# Substitutions in a nanobody designed against a Flavobacterium DUF416 protein

The target is a DUF416 family protein from Flavobacterium.

Target sequence: MDNECFEFRDEISEKLVDLDDQKKTIFSLLICKRLFPNYVFFSKKYEYGDPSKLETIISTLFRDVLENNKTLKIDNYINIVENITPDTQDYDTILASFALDACTSILSTLYFLKDGDFENLVDVATYARDTVDMFIQERDDLDINDIQMDQLIEEDPFMQRELKRQFEVVDYLTNIKSESLSIIDLSSLRELAKDDIIDISLLRNV

Starting nanobody, numbered sequentially along the chain: QVQLVESGGGLVQVGGSLRLSCVVSGSDFNDYKVGWYRQAPGKRREMVADITDSGTPDYAGSVKGRFTISRDNAKKTSYLQMNNVKPEDTGVYYCRLLDFIEYWGQGTQVTVSS

The two are predicted to dock like this:
Amino acid sequence: MDNECFEFRDEISEKLVDLDDQKKTIFSLLICKRLFPNYVFFSKKYEYGDPSKLETIISTLFRDVLENNKTLKIDNYINIVENITPDTQDYDTILASFALDACTSILSTLYFLKDGDFENLVDVATYARDTVDMFIQERDDLDINDIQMDQLIEEDPFMQRELKRQFEVVDYLTNIKSESLSIIDLSSLRELAKDDIIDISLLRNV
Amino acid sequence: QVQLVESGGGLVQVGGSLRLSCVVSGSDFNDYKVGWYRQAPGKRREMVADITDSGTPDYAGSVKGRFTISRDNAKKTSYLQMNNVKPEDTGVYYCRLLDFIEYWGQGTQVTVSS
Repeated sequence: MDNECFEFRDEISEKLVDLDDQKKTIFSLLICKRLFPNYVFFSKKYEYGDPSKLETIISTLFRDVLENNKTLKIDNYINIVENITPDTQDYDTILASFALDACTSILSTLYFLKDGDFENLVDVATYARDTVDMFIQERDDLDINDIQMDQLIEEDPFMQRELKRQFEVVDYLTNIKSESLSIIDLSSLRELAKDDIIDISLLRNV
Repeated sequence: QVQLVESGGGLVQVGGSLRLSCVVSGSDFNDYKVGWYRQAPGKRREMVADITDSGTPDYAGSVKGRFTISRDNAKKTSYLQMNNVKPEDTGVYYCRLLDFIEYWGQGTQVTVSS
């Protein structure tokens, strides 16, 4: 049983629940944005999918939320994303799993926007953690049977960075008093969340 | 407010060269991915090249080896060097900035003639 995973999910959920829907959506989209490069890498290497369509969807959702507009084409976007999401059974590579997480984060964001199901938002945070977890295991060839594996993952700088910035982003969003985010707010959020989630160049055989 | 102004388009003969510029104001240019797209009459707008905020370029297969994208962060400018142009390179070329939201210029016409 992975107690650190359950503890993270509960802790981030407790912080997210009090954000309004605009700020919840912004938190989610920042994660989608930093997962998206993994899809681009997979798409180029395996000649699959359509990164431009995903990038346009993410950008459109950002524009809608920052301008306080309803997203009117949610069902169309869900269909587009599903059609260009890789089936990991078709690929013998961890890269397909990273690309899947990028796609499912967008899908969960769209479902949150569609029907307000808070668990989809928490799932997006978990997909980011899962991506970093898989990356560390693959980079270091960790033994799933090693009793210290969970501690090694939790102490890794990539995991520490991802978890820290999730909480820092939520804390920043919680302190915004206005419905309209300022240019300074956008700059601050960019700095908090700017680094890619993983570094594929550190993996063997990629 | 973010503004993009493309320039450098015009008439160029097959096999010739042309350099497009995109000057940006109203933003911290350094944080943006910059892209060049083109649209021929009756066709969809397509990616030609982009360059990340860290300077990593990417190219469409149809232009790889002939076009070079670059950025000068001090001048808040992106360049598209177009070499060995072909008739299929004819179209309106658009500059795109992407951070959270994408921003587009109004475009500059490139016409390749024989």

All structures and binding effects described here are computed, not measured.

## 1. Y32F

The starting nanobody serves as the first template. Y32F removes the hydroxyl from its Tyr32, a CDR1 residue with no stable target contact. The substitution makes predicted binding no different, and the template is kept. Phe32 also stays out of contact, so the hydroxyl probably contributes little.

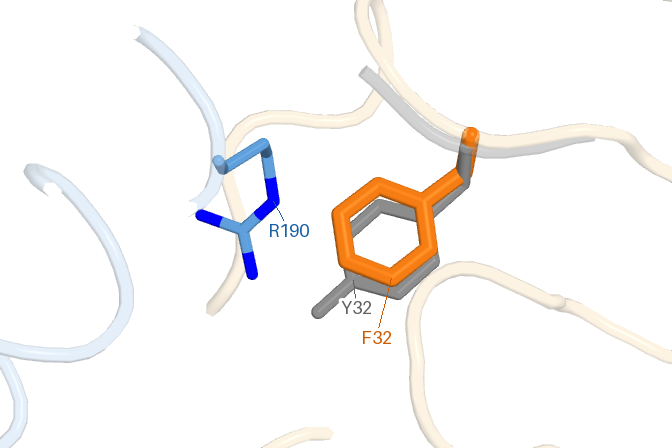
Y32F beside target Arg190, with the old side chain in gray, the new one in orange and the target in blue. Dashes in these pictures mark polar contacts in a single prediction; some don't hold up in repeat predictions, and the text doesn't count them.

## 2. R96K and I101R

Both substitutions lie in CDR3, where Arg96 forms a salt bridge with target Glu55 and Ile101 rests against target Phe62, Arg63 and Leu66. Predicted binding after the pair is greatly reduced, and neither is kept. The mutant cannot be placed reliably on the target. A positive charge may be ill suited to a hydrophobic patch beside target Arg63, but this mutant does not separate the two changes.

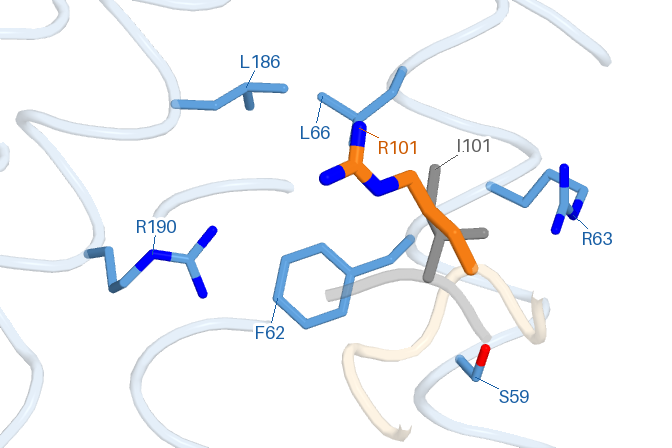
I101R laid onto the template's pose, near target Phe62, Arg63 and Leu66.

## 3. D31F and L98V

Asp31 in CDR1 lies against target Arg190 and forms a salt bridge with it, but also sits near the like charge of target Glu191. Leu98 in CDR3 touches target Glu55. The complex bearing D31F and L98V is predicted to be tighter, and this mutant becomes the template.

Phe31 still lies against Arg190, and Val98 still touches Glu55. Binder Asp99 gains a salt bridge to target Lys33 and binder Arg96 settles against Glu55, although framework Arg44 now approaches the like charge of target Lys53. Relief of the repulsion from Glu191 may outweigh the lost salt bridge, but either substitution could be responsible.

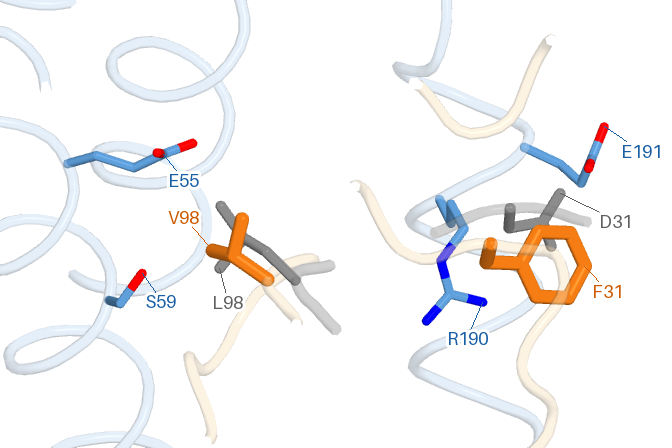
D31F and L98V with target Glu55, Ser59, Arg190 and Glu191.

## 4. V34A, T56I and R96K

Binder Val34 in CDR1 and Thr56 in CDR2 have no persistent target contact, while Arg96 both touches and pairs with target Glu55. Together, the three substitutions make predicted binding stronger, and all enter the template.

Lys96 keeps the salt bridge, and Ala34 and Ile56 remain out of contact. Binder Glu102 regains a backbone hydrogen bond to target Ser59, lost in the previous step, while coming near the negative Glu55. Binder Ile101 loses touch with target Leu66. These mixed changes do not clearly explain the gain. The tolerance of Lys96 here does suggest that I101R was the main problem in mutant 2.

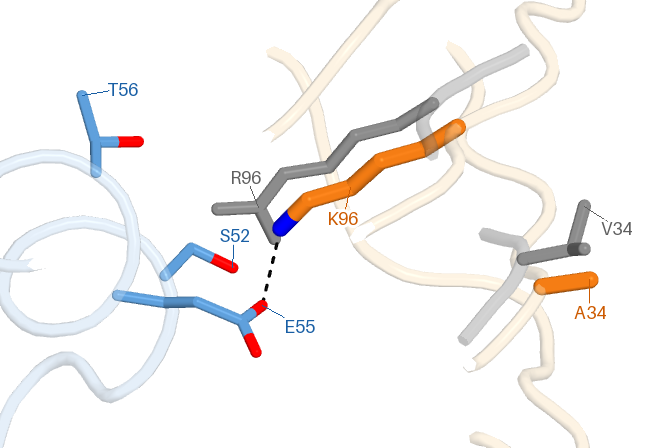
R96K and V34A with target Ser52, Glu55 and Thr56.

## 5. K33R, K96H and I101Y

Binder Lys33, in CDR1, and Lys96 both form salt bridges with target Glu55, and Ile101 lies against target Phe62 and Arg63. Computed binding after these substitutions is much reduced, so the template stands.

Arg33 preserves its salt bridge, but His96 only grazes Glu55. Tyr101 touches Arg63 and Leu66 and leaves Phe62. Binder Asp99 loses its bridge to target Lys33, and Glu102 loses its hold on target Ser59. A mostly neutral histidine probably replaces lysine poorly, and the bulky tyrosine may displace the loop.

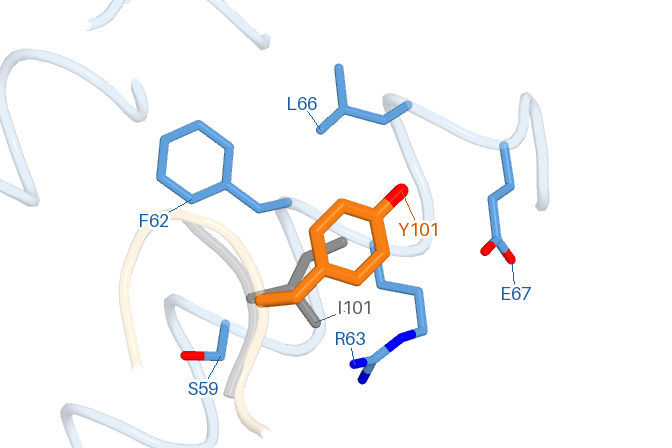
I101Y with target Ser59, Phe62, Arg63 and Leu66.

## 6. Y59F

Tyr59 in CDR2 makes a backbone hydrogen bond to target Lys44. The complex bearing Y59F is expected to be about as tight as that of the template, which is retained. Phe59 makes the same bond, consistent with an interaction that does not need the hydroxyl. Binder Arg44 also moves away from target Lys53, without evident benefit.

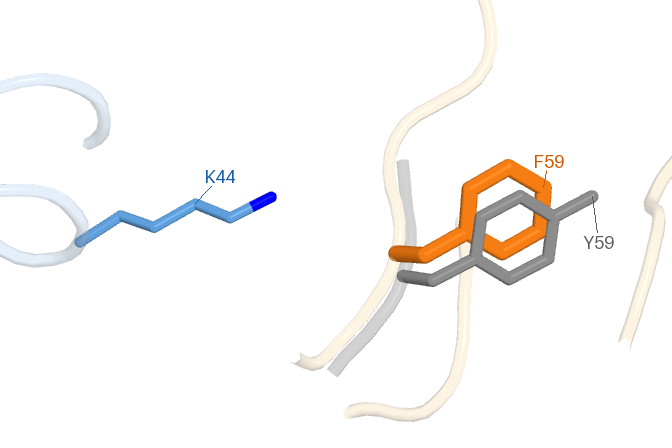
Y59F beside target Lys44.

## 7. Y103I

Tyr103, at the end of CDR3, only brushes target Arg63. Y103I leaves predicted binding about the same and is not adopted. Ile103 has no stable target contact, and the bridge from binder Asp99 to target Lys33 disappears, which suggests that this bridge is not decisive by itself.

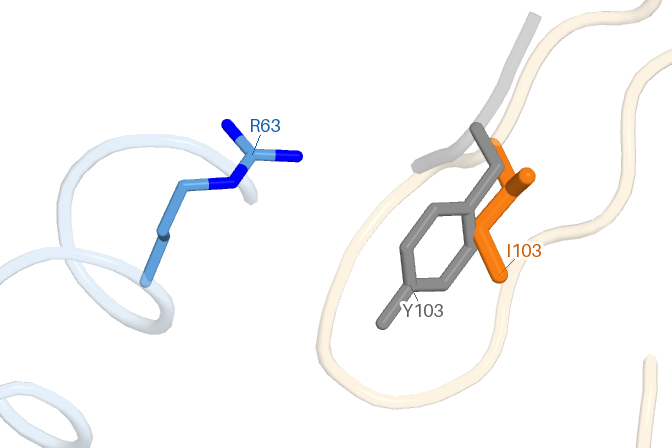
Y103I beside target Arg63.

## 8. Y59R, F100Y and E102L

Binder Tyr59 supplies the backbone bond to target Lys44. In CDR3, Phe100 nestles among target Leu30, Lys33, Phe62, Leu186 and Arg190. Nearby Glu102 lies against target Thr56 and Ser59, hydrogen bonds to Thr56, and makes backbone hydrogen bonds to Ser59 and Arg63.

Predicted binding after the three substitutions falls sharply, and the mutant is discarded. No dependable model of the complex emerges. Burying a hydroxyl at position 100 and removing a polar group at 102 are both plausible costs, and Y59R may also contribute.

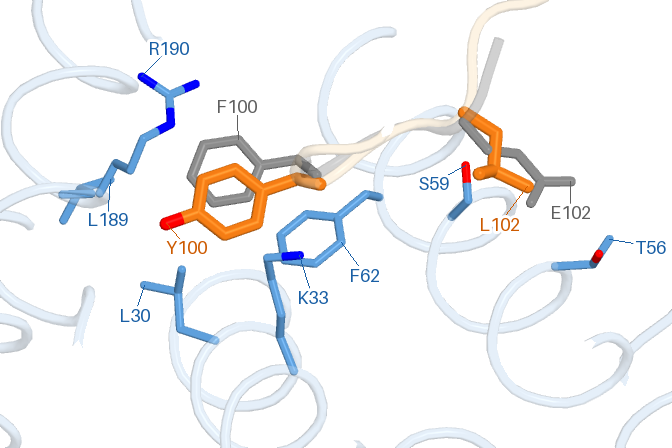
F100Y and E102L with target Leu30, Lys33, Thr56, Ser59, Phe62 and Arg190.

## 9. K33E

K33E reverses the charge of binder Lys33, a salt bridge partner of target Glu55. The resulting complex is predicted to be far looser than with the template, so lysine stays. The mutant has no well-defined binding position. The likely cause is that attraction to Glu55 has turned into repulsion.

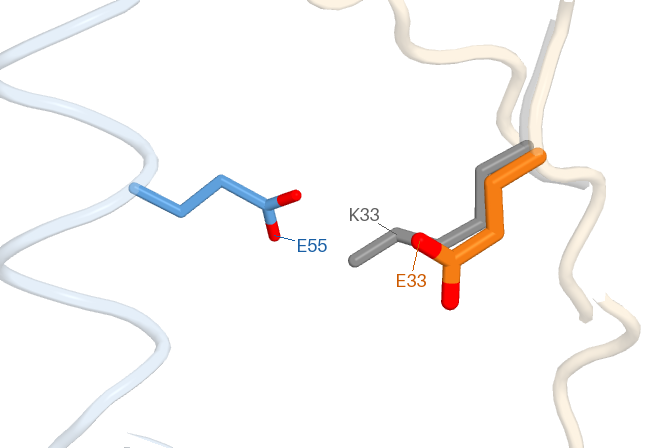
Binder substitution K33E beside target Glu55.

## 10. Y103H

Y103H puts a smaller, more polar ring in place of binder Tyr103, which lightly touches target Arg63. The substitution makes predicted binding weaker and is dropped. His103 has no lasting target contact, but neither does the tolerated Ile103, so the contacts do not explain the loss.

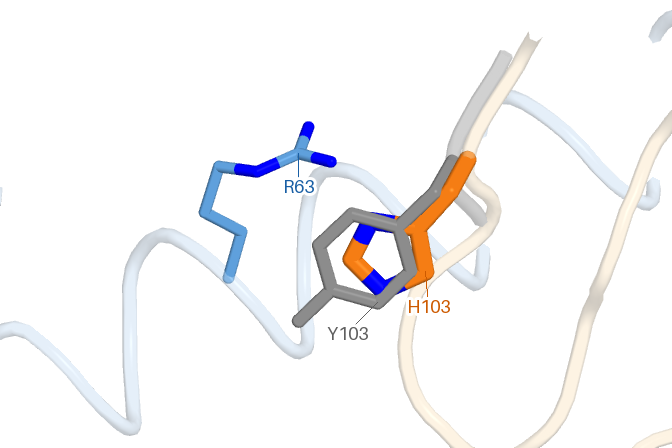
Y103H beside target Arg63.

## 11. F31T, V98R and F100Y

Binder Phe31 leans on target Arg190, Val98 touches target Glu55, and Phe100 occupies the largely hydrophobic pocket around target Phe62. Modelled binding after these substitutions is greatly reduced, and the template is unchanged. The complex is too uncertain for new contacts to be assigned. F100Y is again a suspect, although losing the ring at 31 or crowding a long arginine into 98 could also hurt.

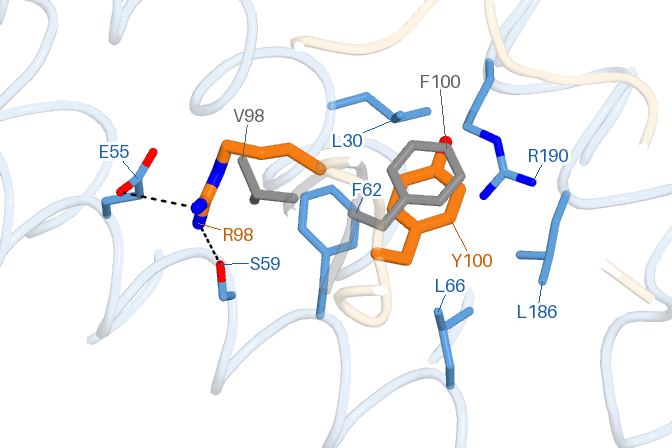
F100Y and V98R with target Leu30, Glu55, Phe62, Leu186 and Arg190.

## 12. K96F, V98T and E102L

Binder Lys96 pairs with target Glu55, Val98 lies against that same residue, and Glu102 bonds to target Thr56, Ser59 and Arg63. The complex bearing all three substitutions is expected to be much looser, and none is carried forward. No reliable arrangement of the two proteins is found. Phenylalanine cannot form a salt bridge and a leucine side chain cannot hydrogen bond, so the mutant probably matches this polar surface poorly.

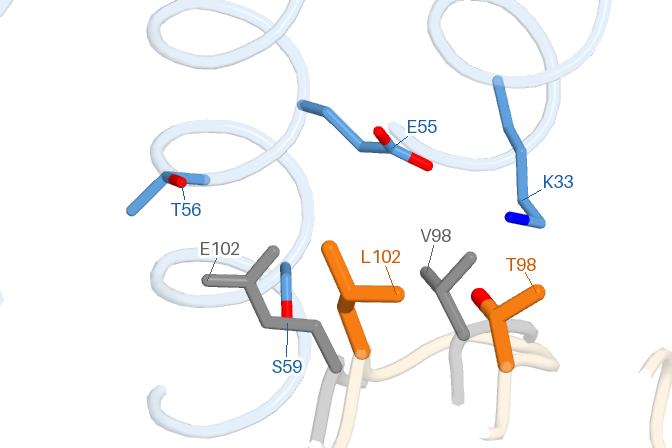
E102L and V98T with target Lys33, Glu55, Thr56 and Ser59.

## 13. E102L

Binder Glu102 makes its hydrogen bonds while sitting near the like charge of target Glu55. E102L, now tested alone, makes predicted binding far weaker, and glutamate is retained.

Leu102 touches target Glu55 and Ser59 and keeps the backbone bond to Ser59, but the bonds to target Thr56 and Arg63 vanish. Binder Lys33 and Val98 also lose their interactions with Glu55, and Tyr59 loses its bond to target Lys44. Glu102 therefore seems to help position the whole binder, a role worth more than any repulsion it causes. This substitution could be enough to account for mutants 8 and 12.

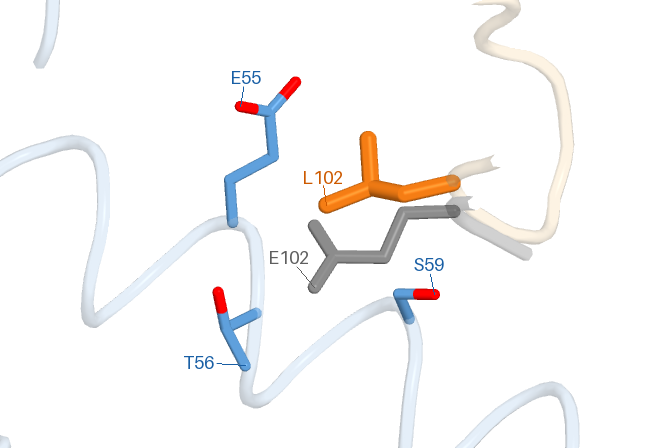
E102L with target Glu55, Thr56 and Ser59.

## 14. S54K

Ser54 in CDR2 makes no stable contact with the target. Predicted binding after S54K is improved, and the mutant becomes the template. Lys54 just reaches Asp195 in a target loop. Attraction between the opposite charges is a reasonable explanation, although the contact is marginal and no salt bridge is seen.

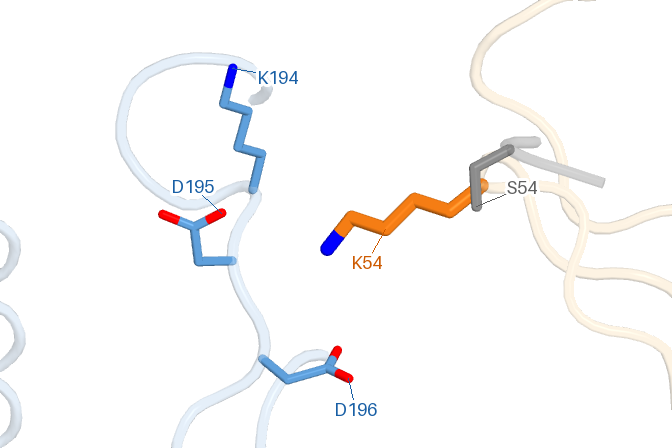
S54K with target Lys194, Asp195 and Asp196.

## 15. F31T, F100Y and E102D

Binder Phe31 rests on target Arg190, Phe100 sits in its pocket, and Glu102 bonds to target Thr56, Ser59 and Arg63. The complex bearing these substitutions is predicted to be far looser, so the template is kept. Its geometry cannot be modelled with confidence. The shorter aspartate may fail to reach Thr56, but F31T and F100Y also occur in mutant 11, and the loss cannot be assigned to one change.

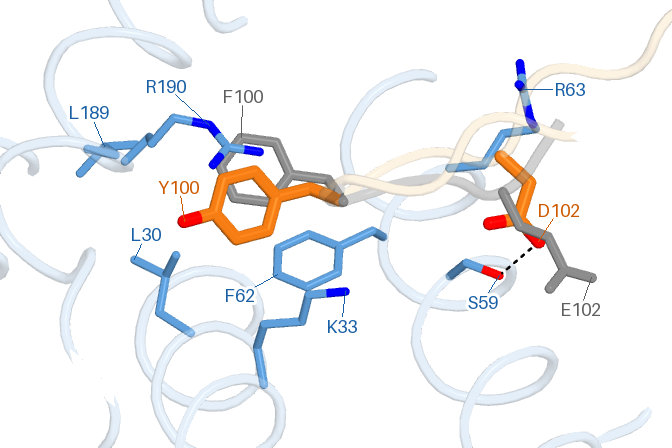
F100Y and E102D with target Leu30, Lys33, Ser59, Phe62, Arg63 and Arg190.

## The final design and what the target favors

The best design is mutant 14, which carries D31F, V34A, S54K, T56I, R96K and L98V. It is predicted to bind far better than the starting nanobody, and its interface is modelled with confidence.

Final sequence: QVQLVESGGGLVQVGGSLRLSCVVSGSDFNFYKAGWYRQAPGKRREMVADITDKGIPDYAGSVKGRFTISRDNAKKTSYLQMNNVKPEDTGVYYCKLVDFIEYWGQGTQVTVSS

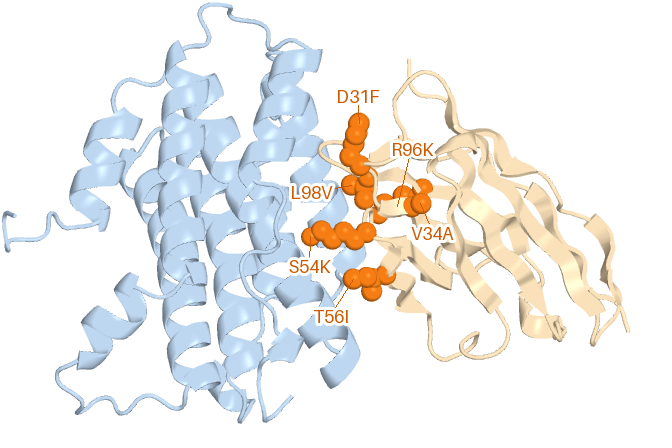
The final complex, with the target in pale blue, the binder in pale orange and the side chains that differ from the start as orange spheres.

The predictions favor a CDR3 that presents hydrophobic side chains to the target's helices, with Phe100 in the pocket lined by Leu30, Phe62 and Leu186, and Ile101 against Phe62 and Arg63. Acidic residues flank this pair. Asp99 bridges to target Lys33 and Arg190, while Glu102 hydrogen bonds along target Thr56, Ser59 and Arg63.

Around target Glu55, the favored binder has positive charges at 33 and 96 and a compact valine at 98. Its Phe31 covers target Arg190. In CDR2, Asp58 forms a salt bridge with target Lys44, either tyrosine or phenylalanine at 59 supports a backbone bond to that residue, and lysine is preferred to serine at 54, near target Asp195.

The clearest predicted penalties come from a negative charge at binder position 33, leucine at 102 and, less severely, histidine at 103. Tyrosine at 100, arginine or tyrosine at 101, and loss of the positive charge at 96 also look best avoided, although each is tested only alongside other substitutions.